Engineer: How does a binder grip a helical surface where arginines and lysines crowd around hydrophobic side chains? The target is a tetratricopeptide repeat-containing protein from Alicyclobacillus macrosporangiidus.

Its sequence is: MAKAYLNKGLSKRANEILDQITAPAGVNDAMELALLYKRAGDMQKAHNVFASNYDVLMNDPNPTRQAWCWMDLANTLIWLRAPDSDIRRAFEKAIELLPSEPRFKDVYARWQGRAQRNNRKT

The starting 72-residue minibinder is: MTSLERFEAAYERAIAAGDEESFRAAIAEMEAYRASDDDISLESQRIVDERNLIIEDKLDELGLDELLEEMR

Computed backbone of the complex, before any changes:
Amino acid sequence: MAKAYLNKGLSKRANEILDQITAPAGVNDAMELALLYKRAGDMQKAHNVFASNYDVLMNDPNPTRQAWCWMDLANTLIWLRAPDSDIRRAFEKAIELLPSEPRFKDVYARWQGRAQRNNRKT
Amino acid sequence: MTSLERFEAAYERAIAAGDEESFRAAIAEMEAYRASDDDISLESQRIVDERNLIIEDKLDELGLDELLEEMR
């Protein structure tokens, strides 16, 4: 249902349908809902999925899946221009849970470099 | 060719060429991927998210601020 509205180009209607989904069945369903909000252009509602399902997502017994949830949150926070401390914490949690994934450290370093450069430009 | 495959190809060309035109093409393909009727998976989103962070980093390094603001 919601995918069909996204595929016709975004909008208020897709957001209205997504808002009717109130209880994702598990970690993957919650992350798919956040993806659909991101496609609809509503990063705040994507973040609200993380907030509303925080205990399920951030206590996932699968450490690889939990680490990727922290990375997805970090990305959403970057889009929202959230405080750097919140973004850093999400990156650090992902790295702690899955230190073997080199992409987390690489992306974190790039974000840190950009954040440092942007502070110097002010 | 899927929309993700088109974006990946445009991304690779932009990284190799390093010029504004190539990065504009990659951003255009990313927007087409988001708007496509293709099924989009968590794995695909994570690839796109990683590539977008790298693009932003490169645009910042190149001083292409106008293009960087277009991504946001």
């Amino acid at each position: 249902m919601a995918k069909a509205y996204l595929n016709k180009g975004l909008s208020k209607r897709a957001n209205e349908i997504l808002d009717q989904i109130t209880a994702p069945a598990g970690v993957n369903d919650a992350m798919e809902l956040a993806l659909l909000y991101k496609r609809a252009g509503d990063m705040q509602k994507a973040h609200n999925v993380f907030a509303s399902n925080y205990d399920v997502l951030m206590n996932d017994p699968n450490p690889t899946r939990q680490a990727w949830c922290w990375m997805d949150l970090a990305n959403t926070l970057i889009w929202l221009r959230a405080p750097d401390s919140d973004i850093r914490r999400a990156f650090e949690k992902a790295i702690e849970l899955l230190p073997s994934e080199p992409r987390f450290k690489d992306v974190y370093a790039r974000w840190q470099g950009r954040a440092q450069r942007n502070n110097r430009k002010t | 060719m899927t929309s993700l495959e088109r974006f990946e190809a445009a991304y690779e060309r932009a990284i190799a060429a390093g010029d504004e035109e190539s990065f504009r093409a990659a951003i255009a393909e990313m927007e087409a991927y988001r708007a496509s009727d293709d099924d989009i998976s968590l794995e695909s989103q994570r690839i796109v998210d990683e590539r977008n962070l790298i693009i932003e980093d490169k645009l910042d390094e190149l001083g292409l601020d106008e293009l960087l603001e277009e991504m946001r």

Analyst: The binder has to compensate for stripping water from charged groups while covering nonpolar ones. It starts with an acid-rich helix 3 making most of the contacts. Every structure and binding change here is a computational prediction, not an observation. Each round edits the reference, meaning the best binder so far.

Engineer: What comes of Q to M at position 45, in helix 3?

Analyst: Binding is predicted to stay about the same, so the reference stands. Methionine rests against target L35 just as glutamine does, and the greasier side chain brings no evident advantage.

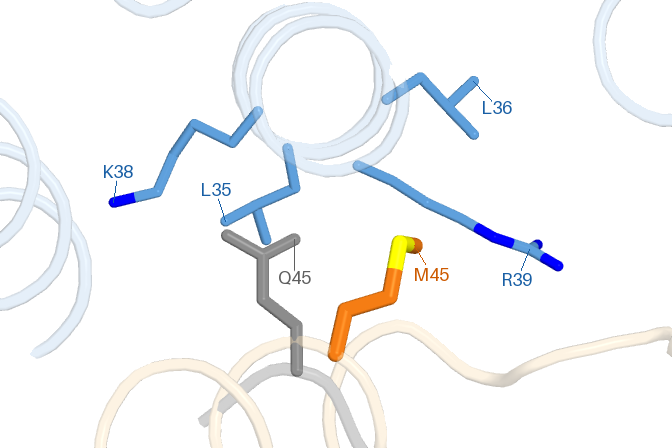
Q to M at position 45, with the old side chain gray, the new one orange, and target L35, K38 and R39 blue. Throughout, dashed lines are the polar contacts of just the one model drawn; the text counts only contacts that most of the models share.

Engineer: And R to N at position 46, next door?

Analyst: That is predicted to weaken binding. The arginine lies against target W68 and forms a salt bridge with target D72. Asparagine cannot be placed reliably, but it presumably lacks the reach and charge for that job.

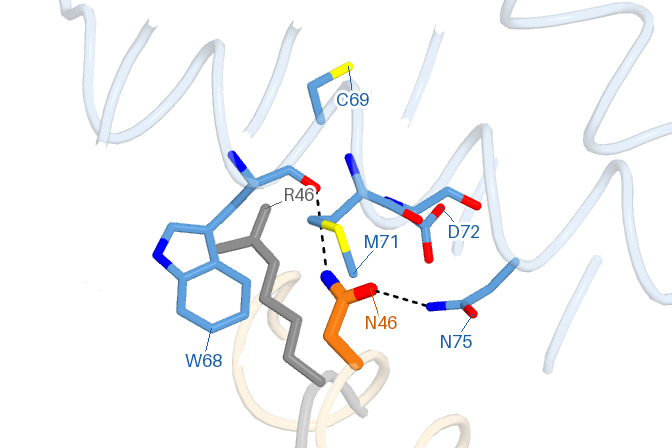
R to N at position 46, with target W68, D72 and N75.

Engineer: What about E to R at position 50, a turn along?

Analyst: It is expected to reduce affinity sharply. The glutamate sits against target R103. The new arginine's position is uncertain, though repulsion between positive charges is a plausible cause.

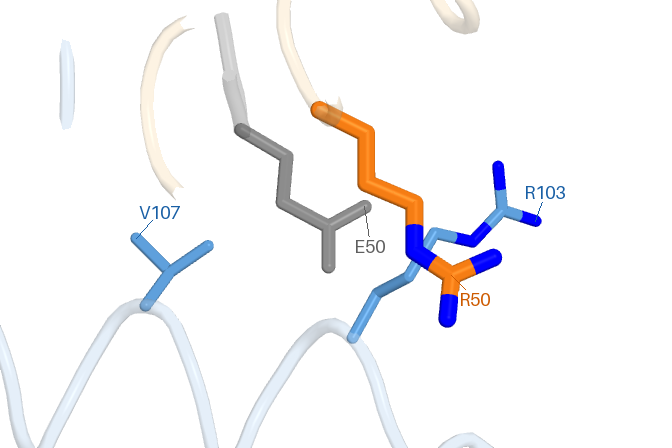
E to R at position 50, with target R103 and V107.

Engineer: How does Q to Y at position 45 fare?

Analyst: This variant is predicted to bind more weakly. Tyrosine keeps the contact with target L35 and reaches target K38 and R39, while binder D39 loses its salt bridge to target K3. The broader contact does not clearly explain the decline.

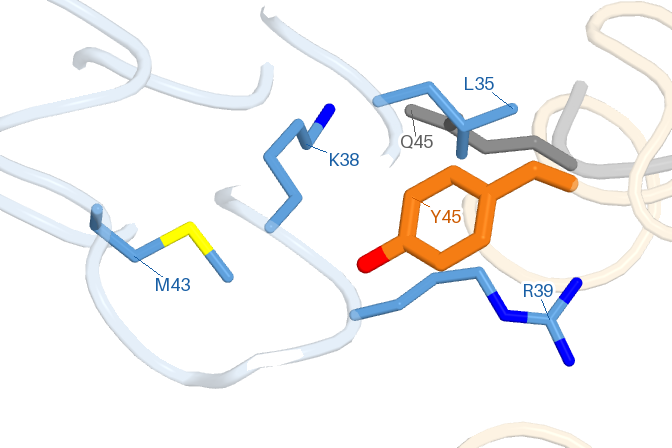
Q to Y at position 45, with target L35, K38 and R39.

Engineer: Over in helix 2, what does Y to W at position 33 do?

Analyst: It is predicted to strengthen binding, and it enters the reference. Tyrosine has no stable contact, whereas tryptophan lies against target R39 and adds a backbone hydrogen bond with it. Binder loop residues D38 and D39 also gain backbone hydrogen bonds with that arginine. The larger ring may help settle the loop around it.

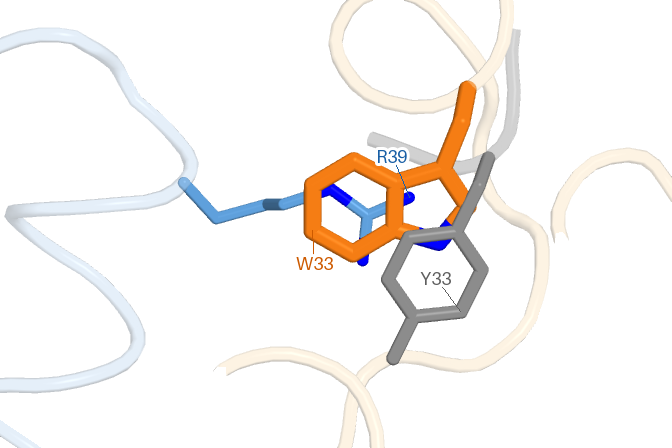
Y to W at position 33, with target R39.

Engineer: And L to K at position 53, in helix 3?

Analyst: Much weaker binding is predicted. In the reference, leucine nestles against target R110 and W111. No dependable placement emerges for lysine, which probably brings an unwelcome positive charge into a greasy spot beside an arginine.

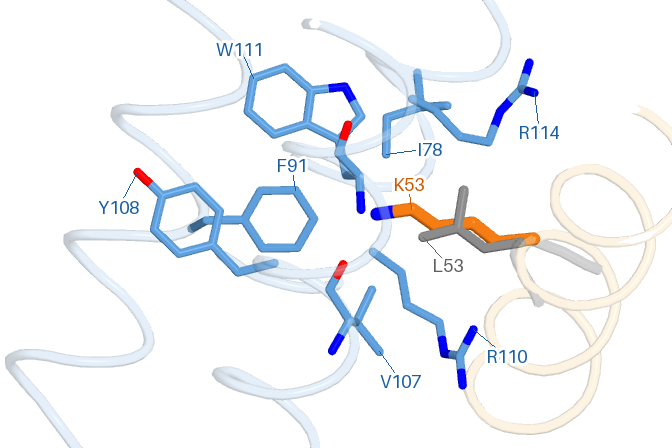
L to K at position 53, overlaid on the earlier design's pose, with target V107, R110 and W111.

Engineer: This round pairs R to L at position 46 with I to E at position 54. What happens?

Analyst: Together they are predicted to be very harmful. Leucine touches target W68, M71 and V107 but gives up the salt bridge to target D72. Glutamate replaces simple packing against target R110 with salt bridges to it and target R114. Losing the arginine is a likely cause, given the asparagine result, but the edits are not separated.

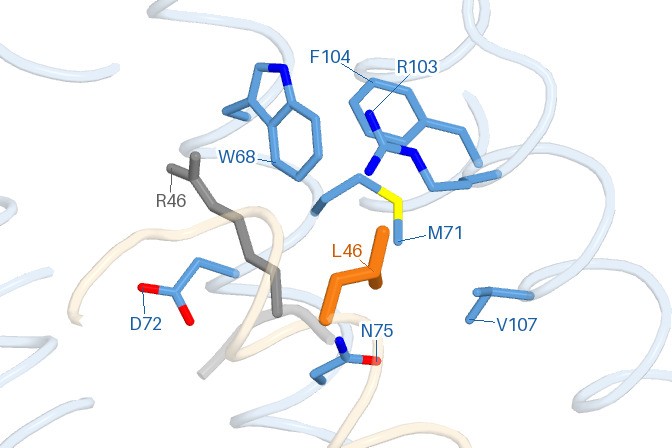
R to L at position 46, with target W68, M71, D72 and V107.

Engineer: What of D to G at position 37, in the loop, with L to Y at position 53?

Analyst: The pair is predicted to be harmless, but is not kept. Glycine only grazes target N7, which the aspartate leans on. Tyrosine trades leucine's partners for target N75, I78 and V107, hydrogen bonding to the asparagine. Both edits could be neutral, or their effects could cancel.

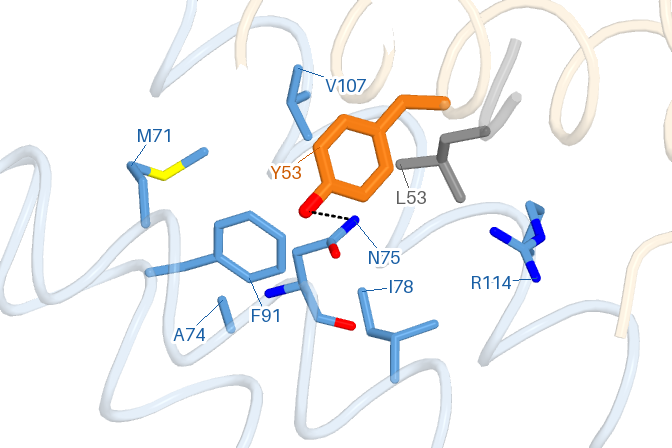
L to Y at position 53, with target N75, I78 and V107.

Engineer: And W to E at position 33 with Q to Y at position 45?

Analyst: These are expected to reduce affinity greatly, and neither side chain can be located with confidence. The tryptophan covering target R39 is gone, as is the glutamine against target L35 and K38. Glutamate's opposite charge may be no substitute for a ring, but the tyrosine is already unfavorable alone.

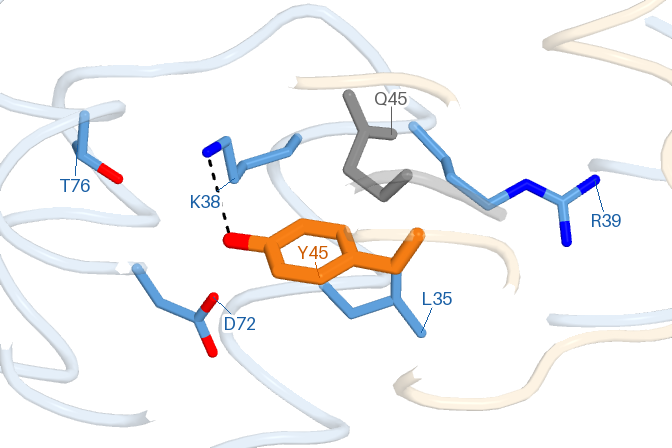
Q to Y at position 45, with target L35, K38, R39 and D72.

Engineer: Within the loop, how about D to S at position 37 and I to N at position 40?

Analyst: Predicted affinity hardly moves, and the reference stays. Serine preserves the contact with target N7, while position 40 shifts from target L6 to K3. The loop appears to accept this polar pair.

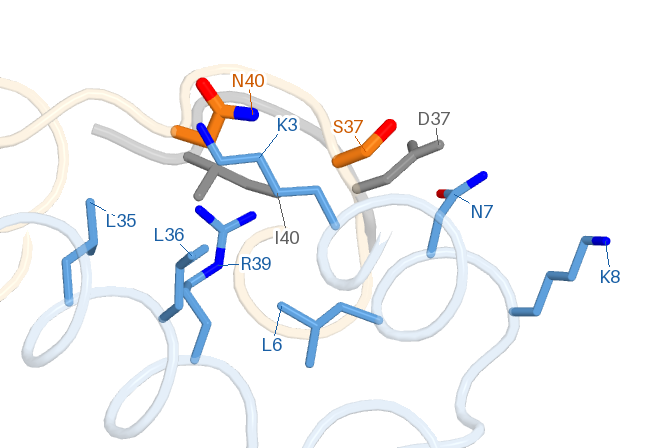
D to S at position 37 and I to N at position 40, with target K3, L6 and N7.

Engineer: What follows from L to K at position 42, early in helix 3?

Analyst: It is predicted to be harmful. Leucine spans target M31 and L35, whereas lysine retains only the latter. A charged tip probably covers this nonpolar patch less well.

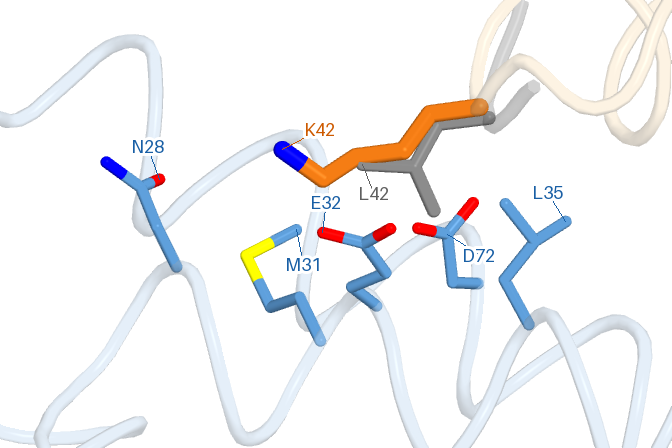
L to K at position 42, with target M31, E32 and L35.

Engineer: And L to I at position 53?

Analyst: The design is predicted to bind more tightly and becomes the reference. Isoleucine keeps target R110 and W111 and adds target I78 and V107, while binder M30, D49 and N52 pick up target W79. Branching nearer the backbone seems to fit this hydrophobic patch better at the same size.

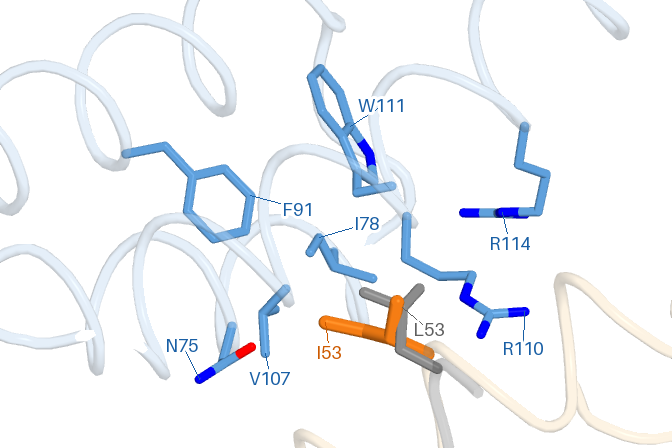
L to I at position 53, with target I78, V107, R110 and W111.

Engineer: Back in the loop, what about I to A at position 40?

Analyst: That is expected to reduce affinity. Isoleucine now rests on target K3 and R39, while alanine scarcely reaches the target. Since asparagine is tolerated in the earlier pair, size may matter more than hydrophobicity.

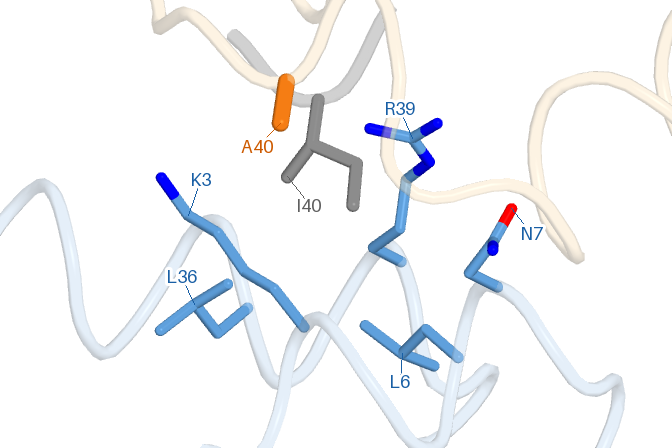
I to A at position 40, with target K3, L6 and R39.

Engineer: How does E to A at position 56, in helix 3, turn out?

Analyst: Binding is predicted to be essentially unchanged, so the reference holds. Salt bridges to target R81 and R114 disappear, but alanine still touches the latter and gains target W79. The new packing may offset the lost charge pairs.

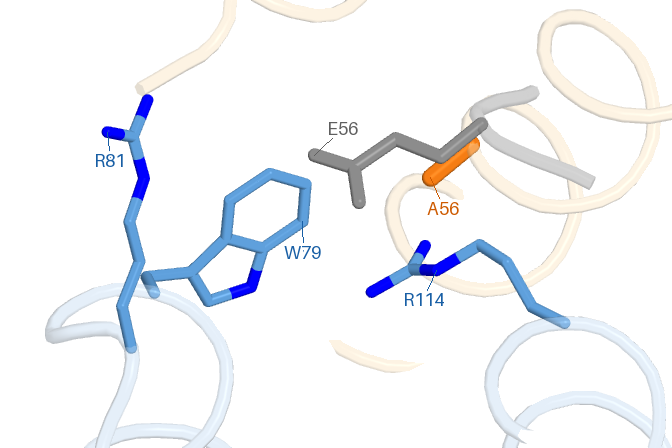
E to A at position 56, with target W79, R81 and R114.

Engineer: And I to V at position 54 together with E to A at position 56?

Analyst: The combination is expected to enhance affinity, and both edits are carried forward. Valine meets target R110 as isoleucine does, and alanine again exchanges its salt bridges for target W79. Alanine alone is neutral, which points to valine or the pairing, though the contacts leave the reason unclear.

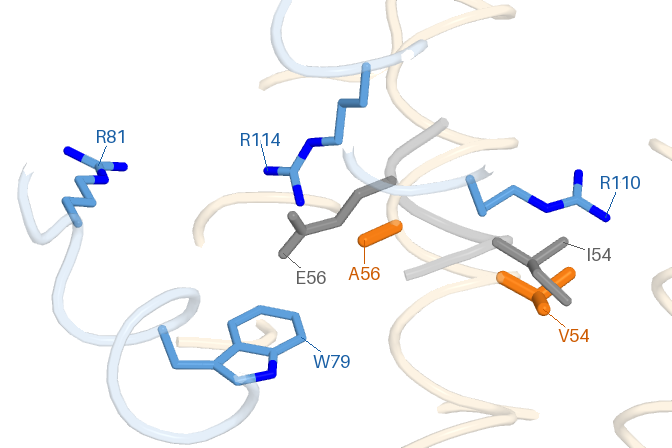
I to V at position 54 and E to A at position 56, with target W79, R81, R110 and R114.

Engineer: What does I to L at position 47, also in helix 3, change?

Analyst: It is predicted to be harmless and is not adopted. Either side chain only brushes target R103.

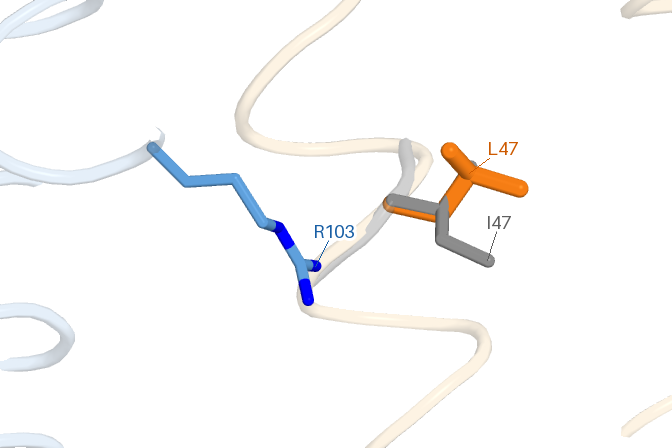
I to L at position 47, with target R103.

Engineer: How about A to M at position 35, in helix 2, with R to T at position 46?

Analyst: They are predicted to weaken binding severely. Methionine reaches target G9 from a previously unengaged position. Threonine contacts target W68, M71 and N75, but the salt bridge to target D72 is lost and the binder shifts. That again suggests a need for the arginine, although methionine could contribute.

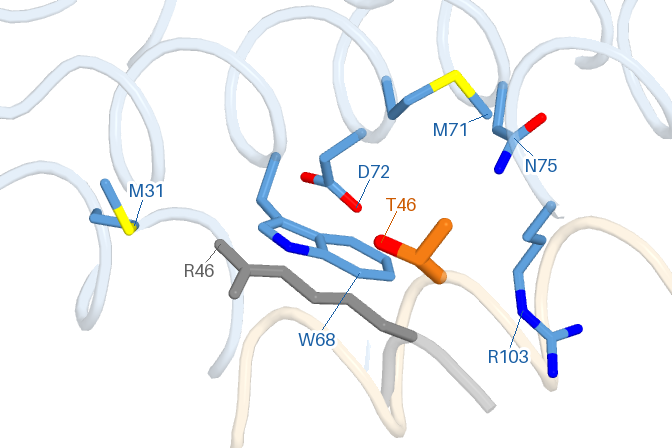
R to T at position 46, with target W68, M71, D72 and N75.

Engineer: And I to W at position 47?

Analyst: No real change in affinity is expected, and the reference remains. Tryptophan makes fuller contact with target R103, so a ring against an arginine apparently does not pay off everywhere.

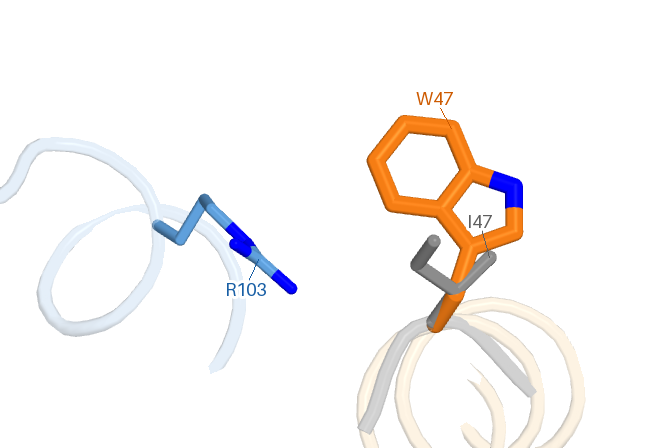
I to W at position 47, with target R103.

Engineer: What about E to G at position 43 with D to Y at position 57, both in helix 3?

Analyst: The variant is predicted to bind far more weakly. Glycine drops the salt bridge to target R103. Tyrosine lies along target R110, G113 and R114 but forfeits aspartate's bridges to target R110 and R117. Lost charge pairing is a likely cause, and glycine may loosen the helix, but neither edit is isolated.

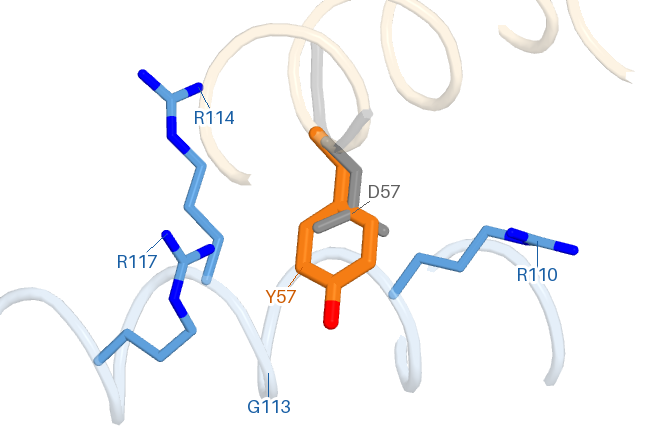
D to Y at position 57, with target R110, G113, R114 and R117.

Engineer: Which design is best overall?

Analyst: The one carrying Y to W at position 33, L to I at position 53, I to V at position 54 and E to A at position 56. It is predicted to bind far more tightly than the start, with a confidently modelled interface.

Its sequence is: MTSLERFEAAYERAIAAGDEESFRAAIAEMEAWRASDDDISLESQRIVDERNIVIADKLDELGLDELLEEMR

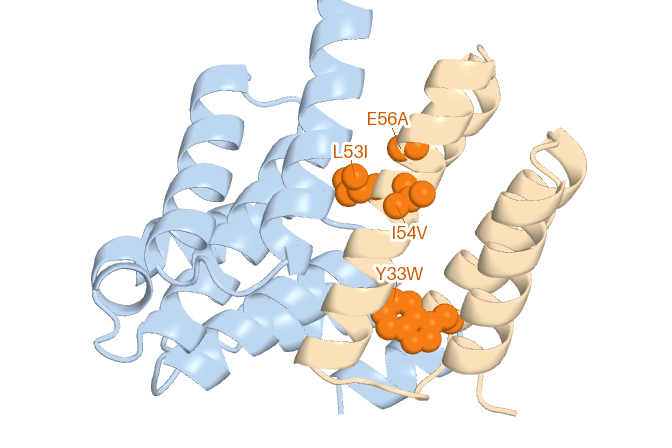
The final complex, with the target pale blue, the binder pale orange, and side chains that differ from the start as orange spheres.

Engineer: So what does this target want from a binder?

Analyst: The predictions favor tryptophan at position 33 against target R39, leucine at 42 over target M31 and L35, and isoleucine at 53 among target I78, W79 and V107. Valine at 54 and alanine at 56 are favored as a pair. Around this packing, they favor matched charges: arginine at 46 for target D72, glutamate at 50 for target R103, and probably acids at 43 and 57 for the target's arginines. Position 47 appears permissive.

They argue against positive charge at 42, 50 or 53, tyrosine at 45, shrinking 40 to alanine, and replacing the arginine at 46, even when the replacement finds new contacts.